The target is cobalt-precorrin 5A hydrolase from Azospirillaceae, or possibly one domain of it.

Target sequence: MVGRPLIAGIGCRRGTSLAALSSALNDALANADRTRVDLTALASWTGKGDEPGLLALAEGWGLPLHLLDSDALTAQPVSQPSAAVTTLTGLPSVAEAAARATAGPNARPLLPRHVVGGVVVALVEGT

Starting binder sequence: SMSKKEREEFIKEVKEWKIDLEWQLGLPPKMEKLLNKAMKKLKNGEFKSKKEFVYFFRKNLPPL

Predicted complex (target, then binder):
């Protein structure tokens, strides 16, 4: 049976290691009662397109990485906006917004904001 | 306008905002330079309100 797509949206500091990203993603999946095999894609903001750890995560886990620009992120009706990011930039929560943009309309946030070791993970389920 | 106490509390708040910017966006170098400039102006009493600080930051922020 083909399950619904599950998208992990990722926010992180510049230079965040593969180990830190992997650990945060595994912890988020466990928190949502999901496993690595449930994931269909990773998502983030275009400004992270050259982050070696994020690229290595996508390659090592065998997942497509979708990079969303500011317009795509701003269009998203996130459930838990980041007050700081929205106030200073006008962008919503980057992790949740990127996941929703990738998951498509009517997406469900299983885990809208999960923070481990300075990594933000959002898990969003498509239809 | 901001009192000295209000300014000191807002400085603390901006430091916390910087952490979330780092987590969500990675705090790109141009954004970091702008935030440092805005913080210096805030510490010097150059803003009448939090809204003035935010307006300055957003007006000068390069496109994302």

Every structure and outcome we will see is a computer prediction, and none has been checked by experiment.

## Mutant 1: Leu21Ile + Phe57Met

We begin with two hydrophobic residues of the binder. Leu21, in helix 1, rests against the target's Val85 and Leu88, and Phe57, in helix 3, meets the same Leu88.

With Leu21Ile + Phe57Met included, the binder is predicted to fall far short of the starting design, which we keep. The model cannot place it reliably on the target. Both replacements are still hydrophobic, so shape may matter here, though we cannot say which is responsible.

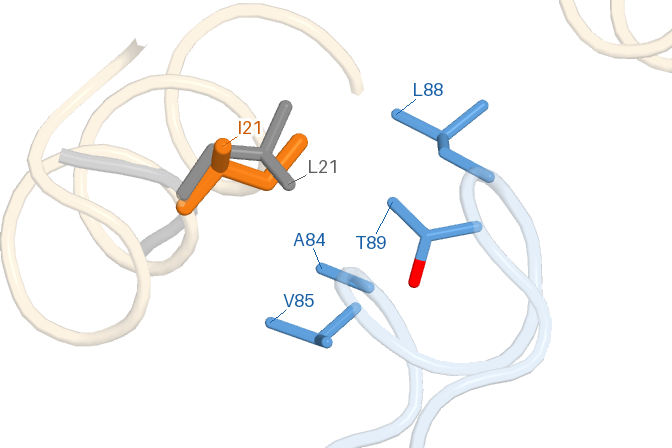
Leu21Ile near the target's Val85 and Leu88, with the old side chain gray, the new one orange and target residues blue. Each close-up shows one of several predicted models, with close polar atoms joined by dashes; the text counts only contacts that most of the models share.

## Mutant 2: Gln24Glu

The binder's Gln24, in helix 1, touches the target's Val85 and Val94 and hydrogen-bonds to the backbone of Val94 and Ala95.

The Gln24Glu variant looks like a better binder in the prediction and becomes the best design so far. Glutamate keeps the Val85 contact and the bond to Val94, reaches Ser82, and forms a salt bridge with the target's Arg113. Meanwhile the binder's Asp20 gives up its bonds to Arg113 and Ser82 and settles against Ala84. Position 24 may simply be the better place from which to offer that arginine a negative charge.

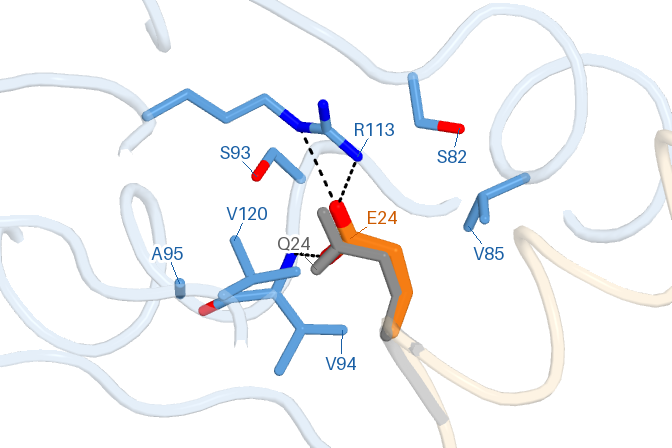
Gln24Glu among the target's Ser82, Val85, Val94, Ala95 and Arg113.

## Mutant 3: Leu21Ala + Leu25Val

Here two leucines of helix 1 shrink. Leu21 covers the target's Val85 and Leu88, while Leu25 lies against its Trp45, Leu91 and Val94.

Per the model, Leu21Ala + Leu25Val probably impairs recognition severely, so we set it aside. No dependable complex emerges. The shorter side chains may leave this hydrophobic surface poorly filled.

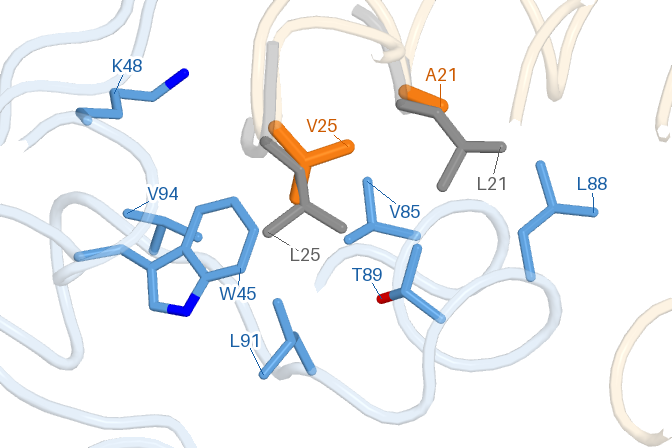
Leu21Ala + Leu25Val with the target's Trp45, Val85, Leu88, Leu91 and Val94.

## Mutant 4: Trp17Arg + Asp20Glu

Also in helix 1, Trp17 leans on the target's Ala84 and Leu88, and Asp20 touches Ala84.

With Trp17Arg + Asp20Glu, we expect much weaker binding than from the best design so far, and the pair is dropped. The binder's placement becomes uncertain. Trading an aromatic ring for a charge beside nonpolar residues could be costly, but this mutant alone cannot separate the two changes.

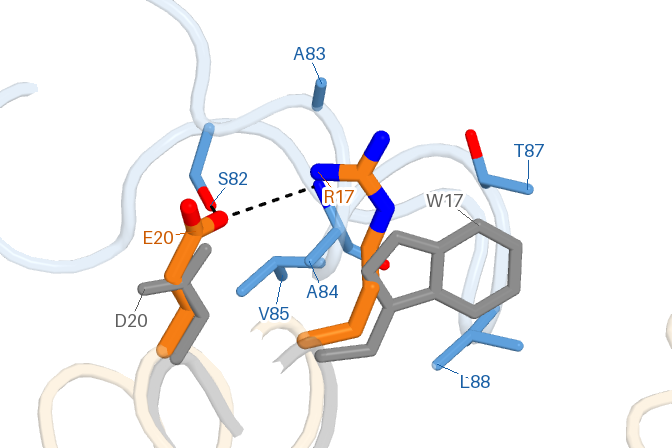
Trp17Arg + Asp20Glu beside the target's Ser82, Ala84 and Leu88.

## Mutant 5: Trp23Glu + Phe56Tyr

Trp23, in helix 1, makes a backbone hydrogen bond with the target's Cys12 and lays its side chain against Arg13, Val115 and Gly118. Phe56, in helix 3, has no lasting contact with the target.

This variant comes out as a better predicted binder than the best design so far, and both mutations go forward. Glu23 retains the Cys12 bond and the Gly118 contact, and forms a salt bridge with Arg13. Tyr56 still makes no regular contact. The new charge pair is a plausible explanation, although an indirect effect of the tyrosine remains possible.

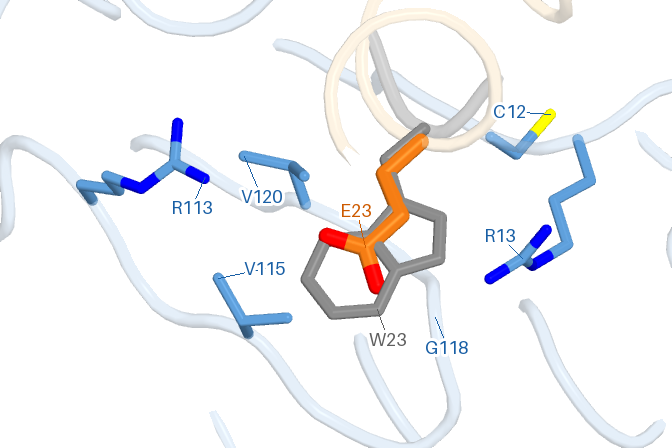
Trp23Glu with the target's Cys12, Arg13, Val115 and Gly118.

## Mutant 6: Leu21Tyr + Glu23Ile

We return to the binder's Leu21, against the target's Val85 and Leu88, and to Glu23, which engages Cys12, Arg13 and Gly118.

The model suggests that Leu21Tyr + Glu23Ile badly damages recognition, and neither mutation stays. It finds no trustworthy arrangement of the two proteins. Tyrosine may be too bulky for the leucine's place, and isoleucine cannot pair with an arginine's charge. Either could contribute.

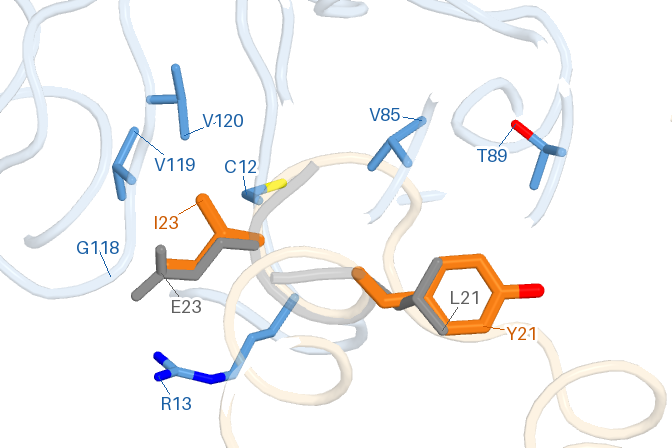
Leu21Tyr + Glu23Ile near the target's Cys12, Arg13, Val85 and Gly118.

## Mutant 7: Arg58Asp

Over in helix 3, Arg58 lies along the target's Leu88 and hydrogen-bonds to the backbone of Thr87.

As long as it carries Arg58Asp, the binder is predicted to trail the best design so far by a wide margin, so arginine stays. The model no longer settles on a binding position. Aspartate probably lacks the reach to cover Leu88, and its negative charge may sit badly near the backbone oxygens at the end of that target helix.

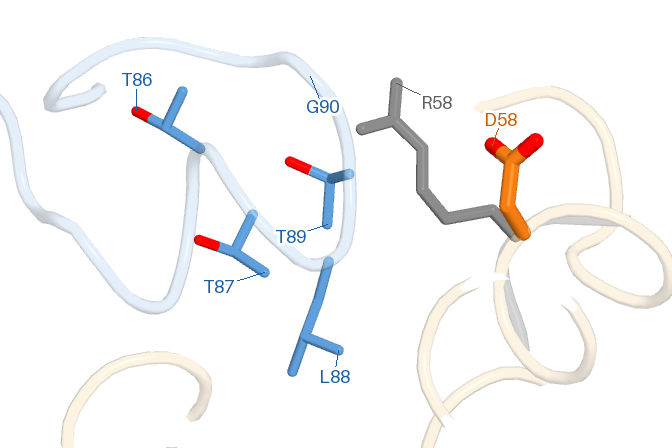
Arg58Asp beside the target's Thr87, Leu88 and Thr89.

## Mutant 8: Pro28Glu + Glu32Tyr

Pro28, in the loop after helix 1, sits against the target's Trp45. Glu32, in helix 2, forms a salt bridge with the target's Arg14.

This variant looks like a far worse binder in the model, and we leave it behind. Glu28 only grazes Arg14 and Gly47, and Tyr32 finds no stable partner. The binder's Trp17 gains Thr87, but its Leu25 loses Leu91 and its Leu27 loses a backbone bond to Arg14. Removing both a rigid proline and a charge pair probably loosens this stretch.

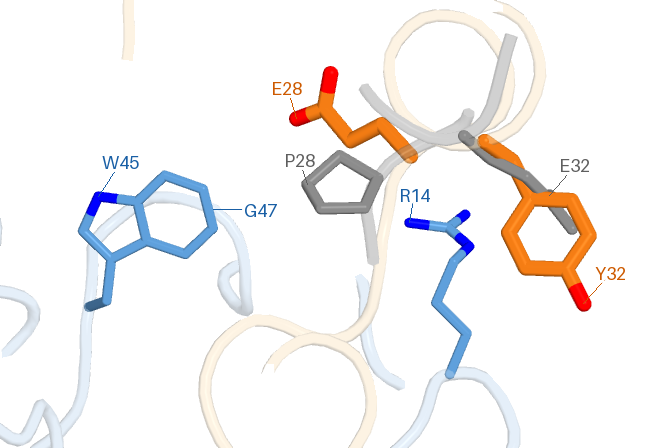
Pro28Glu + Glu32Tyr with the target's Arg14, Trp45 and Gly47.

## Mutant 9: Leu25Trp + Pro28Ala

Both of these binder residues touch the target's Trp45. Leu25 also contacts Leu91 and Val94, and its backbone hydrogen-bonds to Lys48.

According to the model, Leu25Trp + Pro28Ala probably harms recognition greatly, so it is discarded. The predicted complex is too uncertain to read. Tryptophan might crowd the site, while alanine offers Trp45 less surface than proline does.

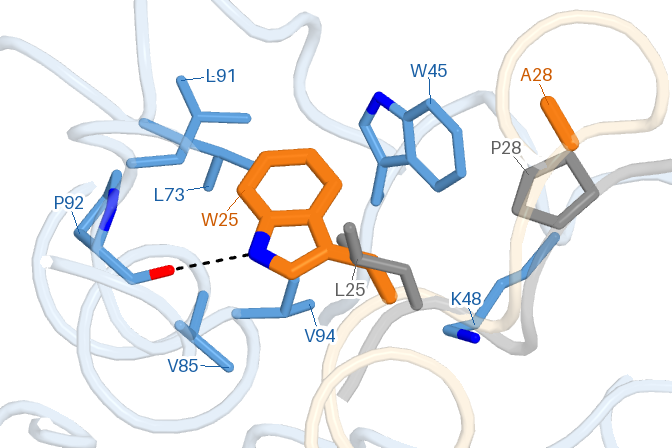
Leu25Trp + Pro28Ala near the target's Trp45, Lys48, Leu91 and Val94.

## Mutant 10: Asp20Glu + Leu25Met

Asp20 touches only the target's Ala84, while Leu25 has the contacts we just saw, with Trp45, Lys48, Leu91 and Val94.

With Asp20Glu + Leu25Met included, the binder is expected to outbind the best design so far by a large margin, and it takes that place. Glu20 keeps Ala84 and hydrogen-bonds to Ser82 and the backbone of Ala83. Met25 lies against Trp45 and Val85, giving up the leucine's other partners. The binder's Glu24 regains side-chain contact with Val94 and the bond to Ala95, and Trp17 picks up Thr87.

Glutamate's extra reach and methionine's flexibility may both help, and we cannot divide the credit. Since Asp20Glu also appeared in mutant 4, Trp17Arg becomes the likelier cause of that loss.

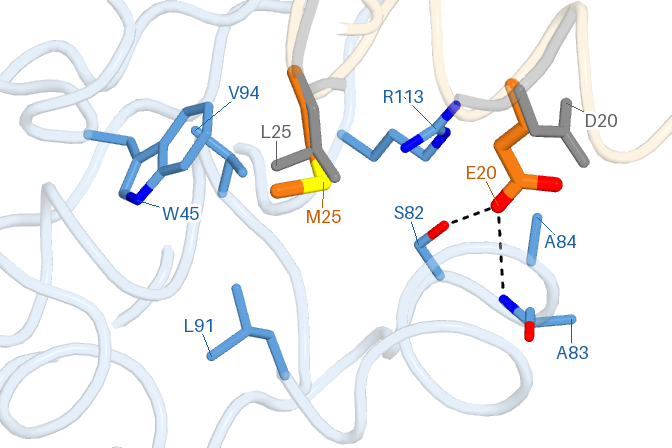
Asp20Glu + Leu25Met with the target's Trp45, Ser82, Ala83, Ala84 and Val94.

## Mutant 11: Met25Val + Gly26Met

Met25 spans the target's Trp45 and Val85. Next door, the binder's loop residue Gly26 makes backbone hydrogen bonds with Cys12 and Arg14.

The variant is modelled as a much poorer binder than the best design so far and goes no further. Val25 reaches only Trp45. Met26 touches Arg13, Arg14, Lys48 and Glu51 and keeps the Arg14 bond, but loses the one to Cys12. The binder's Glu22 and Glu20 also lose bonds to the backbone of Arg13 and Ala83, respectively. Valine may be too short, or a side chain at 26 may disturb the close backbone pairing.

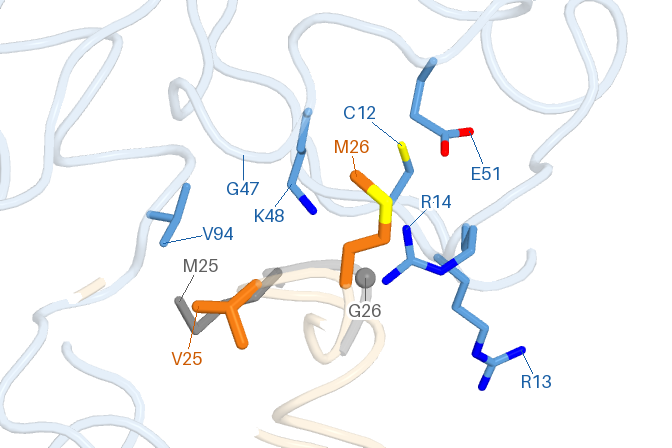
Met25Val + Gly26Met among the target's Cys12, Arg13, Arg14, Lys48 and Glu51.

## Mutant 12: Arg58Ser

At this stage, the binder's Arg58 touches only the target's Leu88.

Per the model, Arg58Ser probably weakens recognition sharply, and we retain arginine. Serine hardly reaches Leu88. In helix 1, Met25 gains a backbone bond to Lys48, but Glu20 loses its bond to Ala83, and Glu24 loses its Ala95 bond and some contact with Val94. Serine carries no charge, so the shortness it shares with aspartate is a likely common problem.

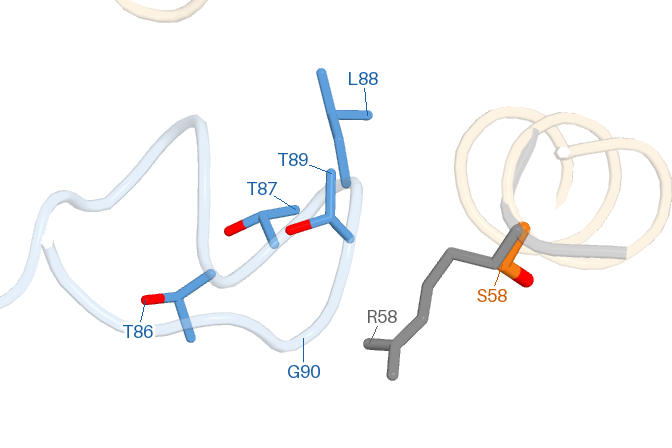
Arg58Ser beside the target's Thr87, Leu88 and Thr89.

## Mutant 13: Glu24Leu + Phe57Arg

Glu24 nestles among the target's Ser82, Val85, Val94 and Val120, bonds to the backbone of Val94 and Ala95, and pairs with Arg113. The binder's Phe57 rests on Leu88.

With both mutations present, predicted binding drops far below that of the best design so far, and we keep neither. The model offers no credible docking. Leucine cannot make glutamate's polar bonds, and arginine brings charge to a hydrophobic contact, so either could explain the loss.

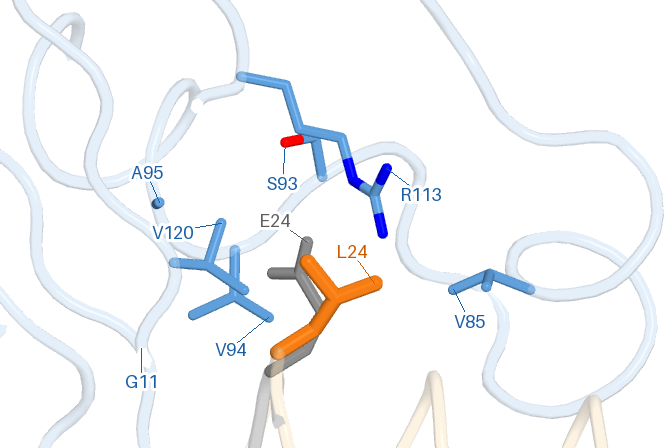
Glu24Leu among the target's Val85, Val94, Ala95, Arg113 and Val120.

## Mutant 14: Glu23Asp + Arg58Tyr

The binder's Glu23 now shows its backbone bond with the target's Cys12 and its contact with Gly118, while Arg58 lies along Leu88.

This variant looks like a far weaker binder in the prediction and is not carried forward. Asp23 keeps the Cys12 bond and forms a salt bridge with Arg13, but Tyr58 has no consistent target contact. The binder's Glu20 and Glu22 lose their bonds to the backbone of Ala83 and Arg13. A salt bridge at 23 evidently guarantees nothing, and bulk alone may not replace arginine's flexible reach.

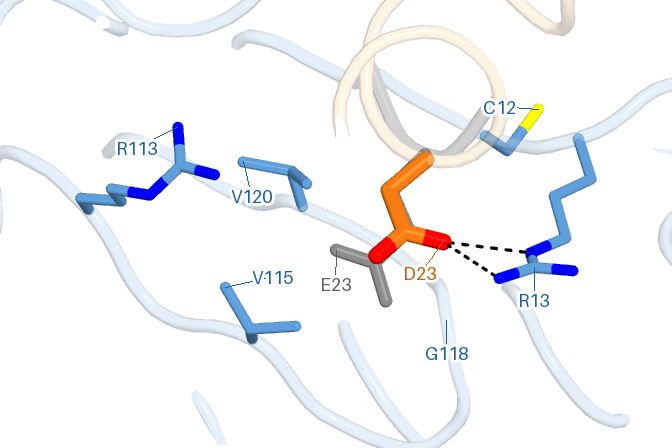
Glu23Asp with the target's Cys12, Arg13 and Gly118.

## Mutant 15: Leu64Trp

Leu64, at the binder's C-terminus, fits against the target's Trp45, Thr89 and Leu91.

The model indicates that Leu64Trp greatly impairs recognition, so leucine remains. Tryptophan keeps those partners and adds Ser70, and its own contacts do not explain the loss. Elsewhere, the binder's Met25 gains a backbone bond to Lys48 but leaves Val85, and Glu24 loses its Ala95 bond. Perhaps the larger ring nudges helix 1 out of place.

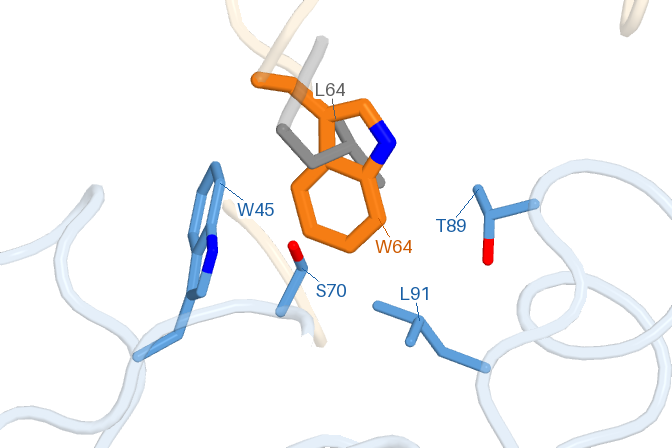
Leu64Trp with the target's Trp45, Ser70, Thr89 and Leu91.

## Mutant 16: Glu23Trp + Met25Leu

These mutations restore two starting residues. They replace Glu23, which meets the target's Cys12 and Gly118, and Met25, which meets Trp45 and Val85.

With Glu23Trp + Met25Leu, the binder is expected to lag far behind the best design so far, which stands. Trp23 recovers Arg13 and Val115, and Leu25 trades Val85 for Val94. However, the binder's Glu20 loses its Ala83 bond, and Glu24 loses its Ala95 bond and Val120 contact. At least one of Glu23 and Met25 appears to matter, perhaps by letting these neighbors seat properly.

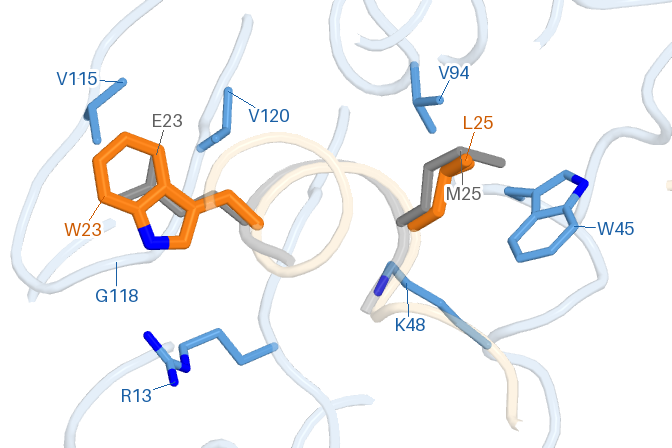
Glu23Trp + Met25Leu near the target's Arg13, Trp45, Val94, Val115 and Gly118.

## What this target asks of a binder

The best design overall is mutant 10, which carries Asp20Glu + Trp23Glu + Gln24Glu + Leu25Met + Phe56Tyr. It is predicted to bind far better than the starting design, and its interface is modelled with confidence.

Final binder sequence: SMSKKEREEFIKEVKEWKIELEEEMGLPPKMEKLLNKAMKKLKNGEFKSKKEFVYYFRKNLPPL

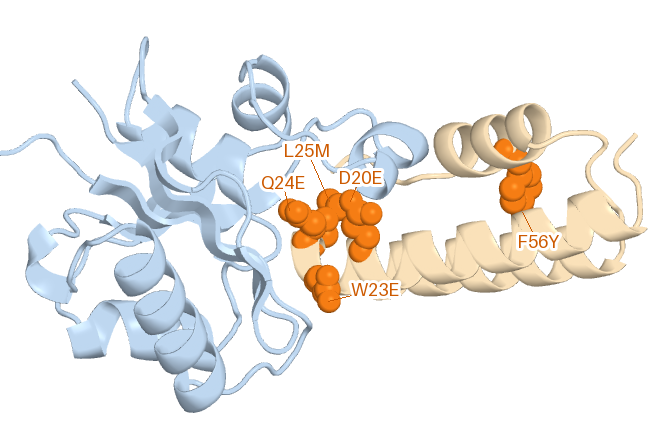
The final complex, with the target pale blue, the binder pale orange and the side chains that differ from the start as orange spheres.

The predictions favor glutamates along the binder's helix 1. The clearest case is Glu24, which pairs with the target's Arg113 and bonds to the backbone of Val94 and Ala95. Glu20, reaching Ser82 and Ala83, and Glu23, beside Cys12 and Gly118, are also favored, though each arrived with another mutation. The binder's Glu22, Glu23, Gly26 and Leu27 use their backbones to hold the target's Cys12 to Arg14, and Glu22 and Glu32 form salt bridges with Arg13 and Arg14, respectively.

The predictions also favor well-fitted hydrophobic cover. The binder's Trp17, Leu21, Phe57 and long Arg58 surround the target's Leu88, while its Met25, Pro28 and Leu64 gather around Trp45.

Single mutations argue against a short side chain at binder position 58 and a large ring at 64. Paired mutations, with less certainty, argue against charge at 17 or 57, reshaping Leu21, valine or tryptophan at 25, and replacing Gly26 or Pro28. In these predictions, extra contacts do not pay when the hydrogen bonds of helix 1 are lost along the way.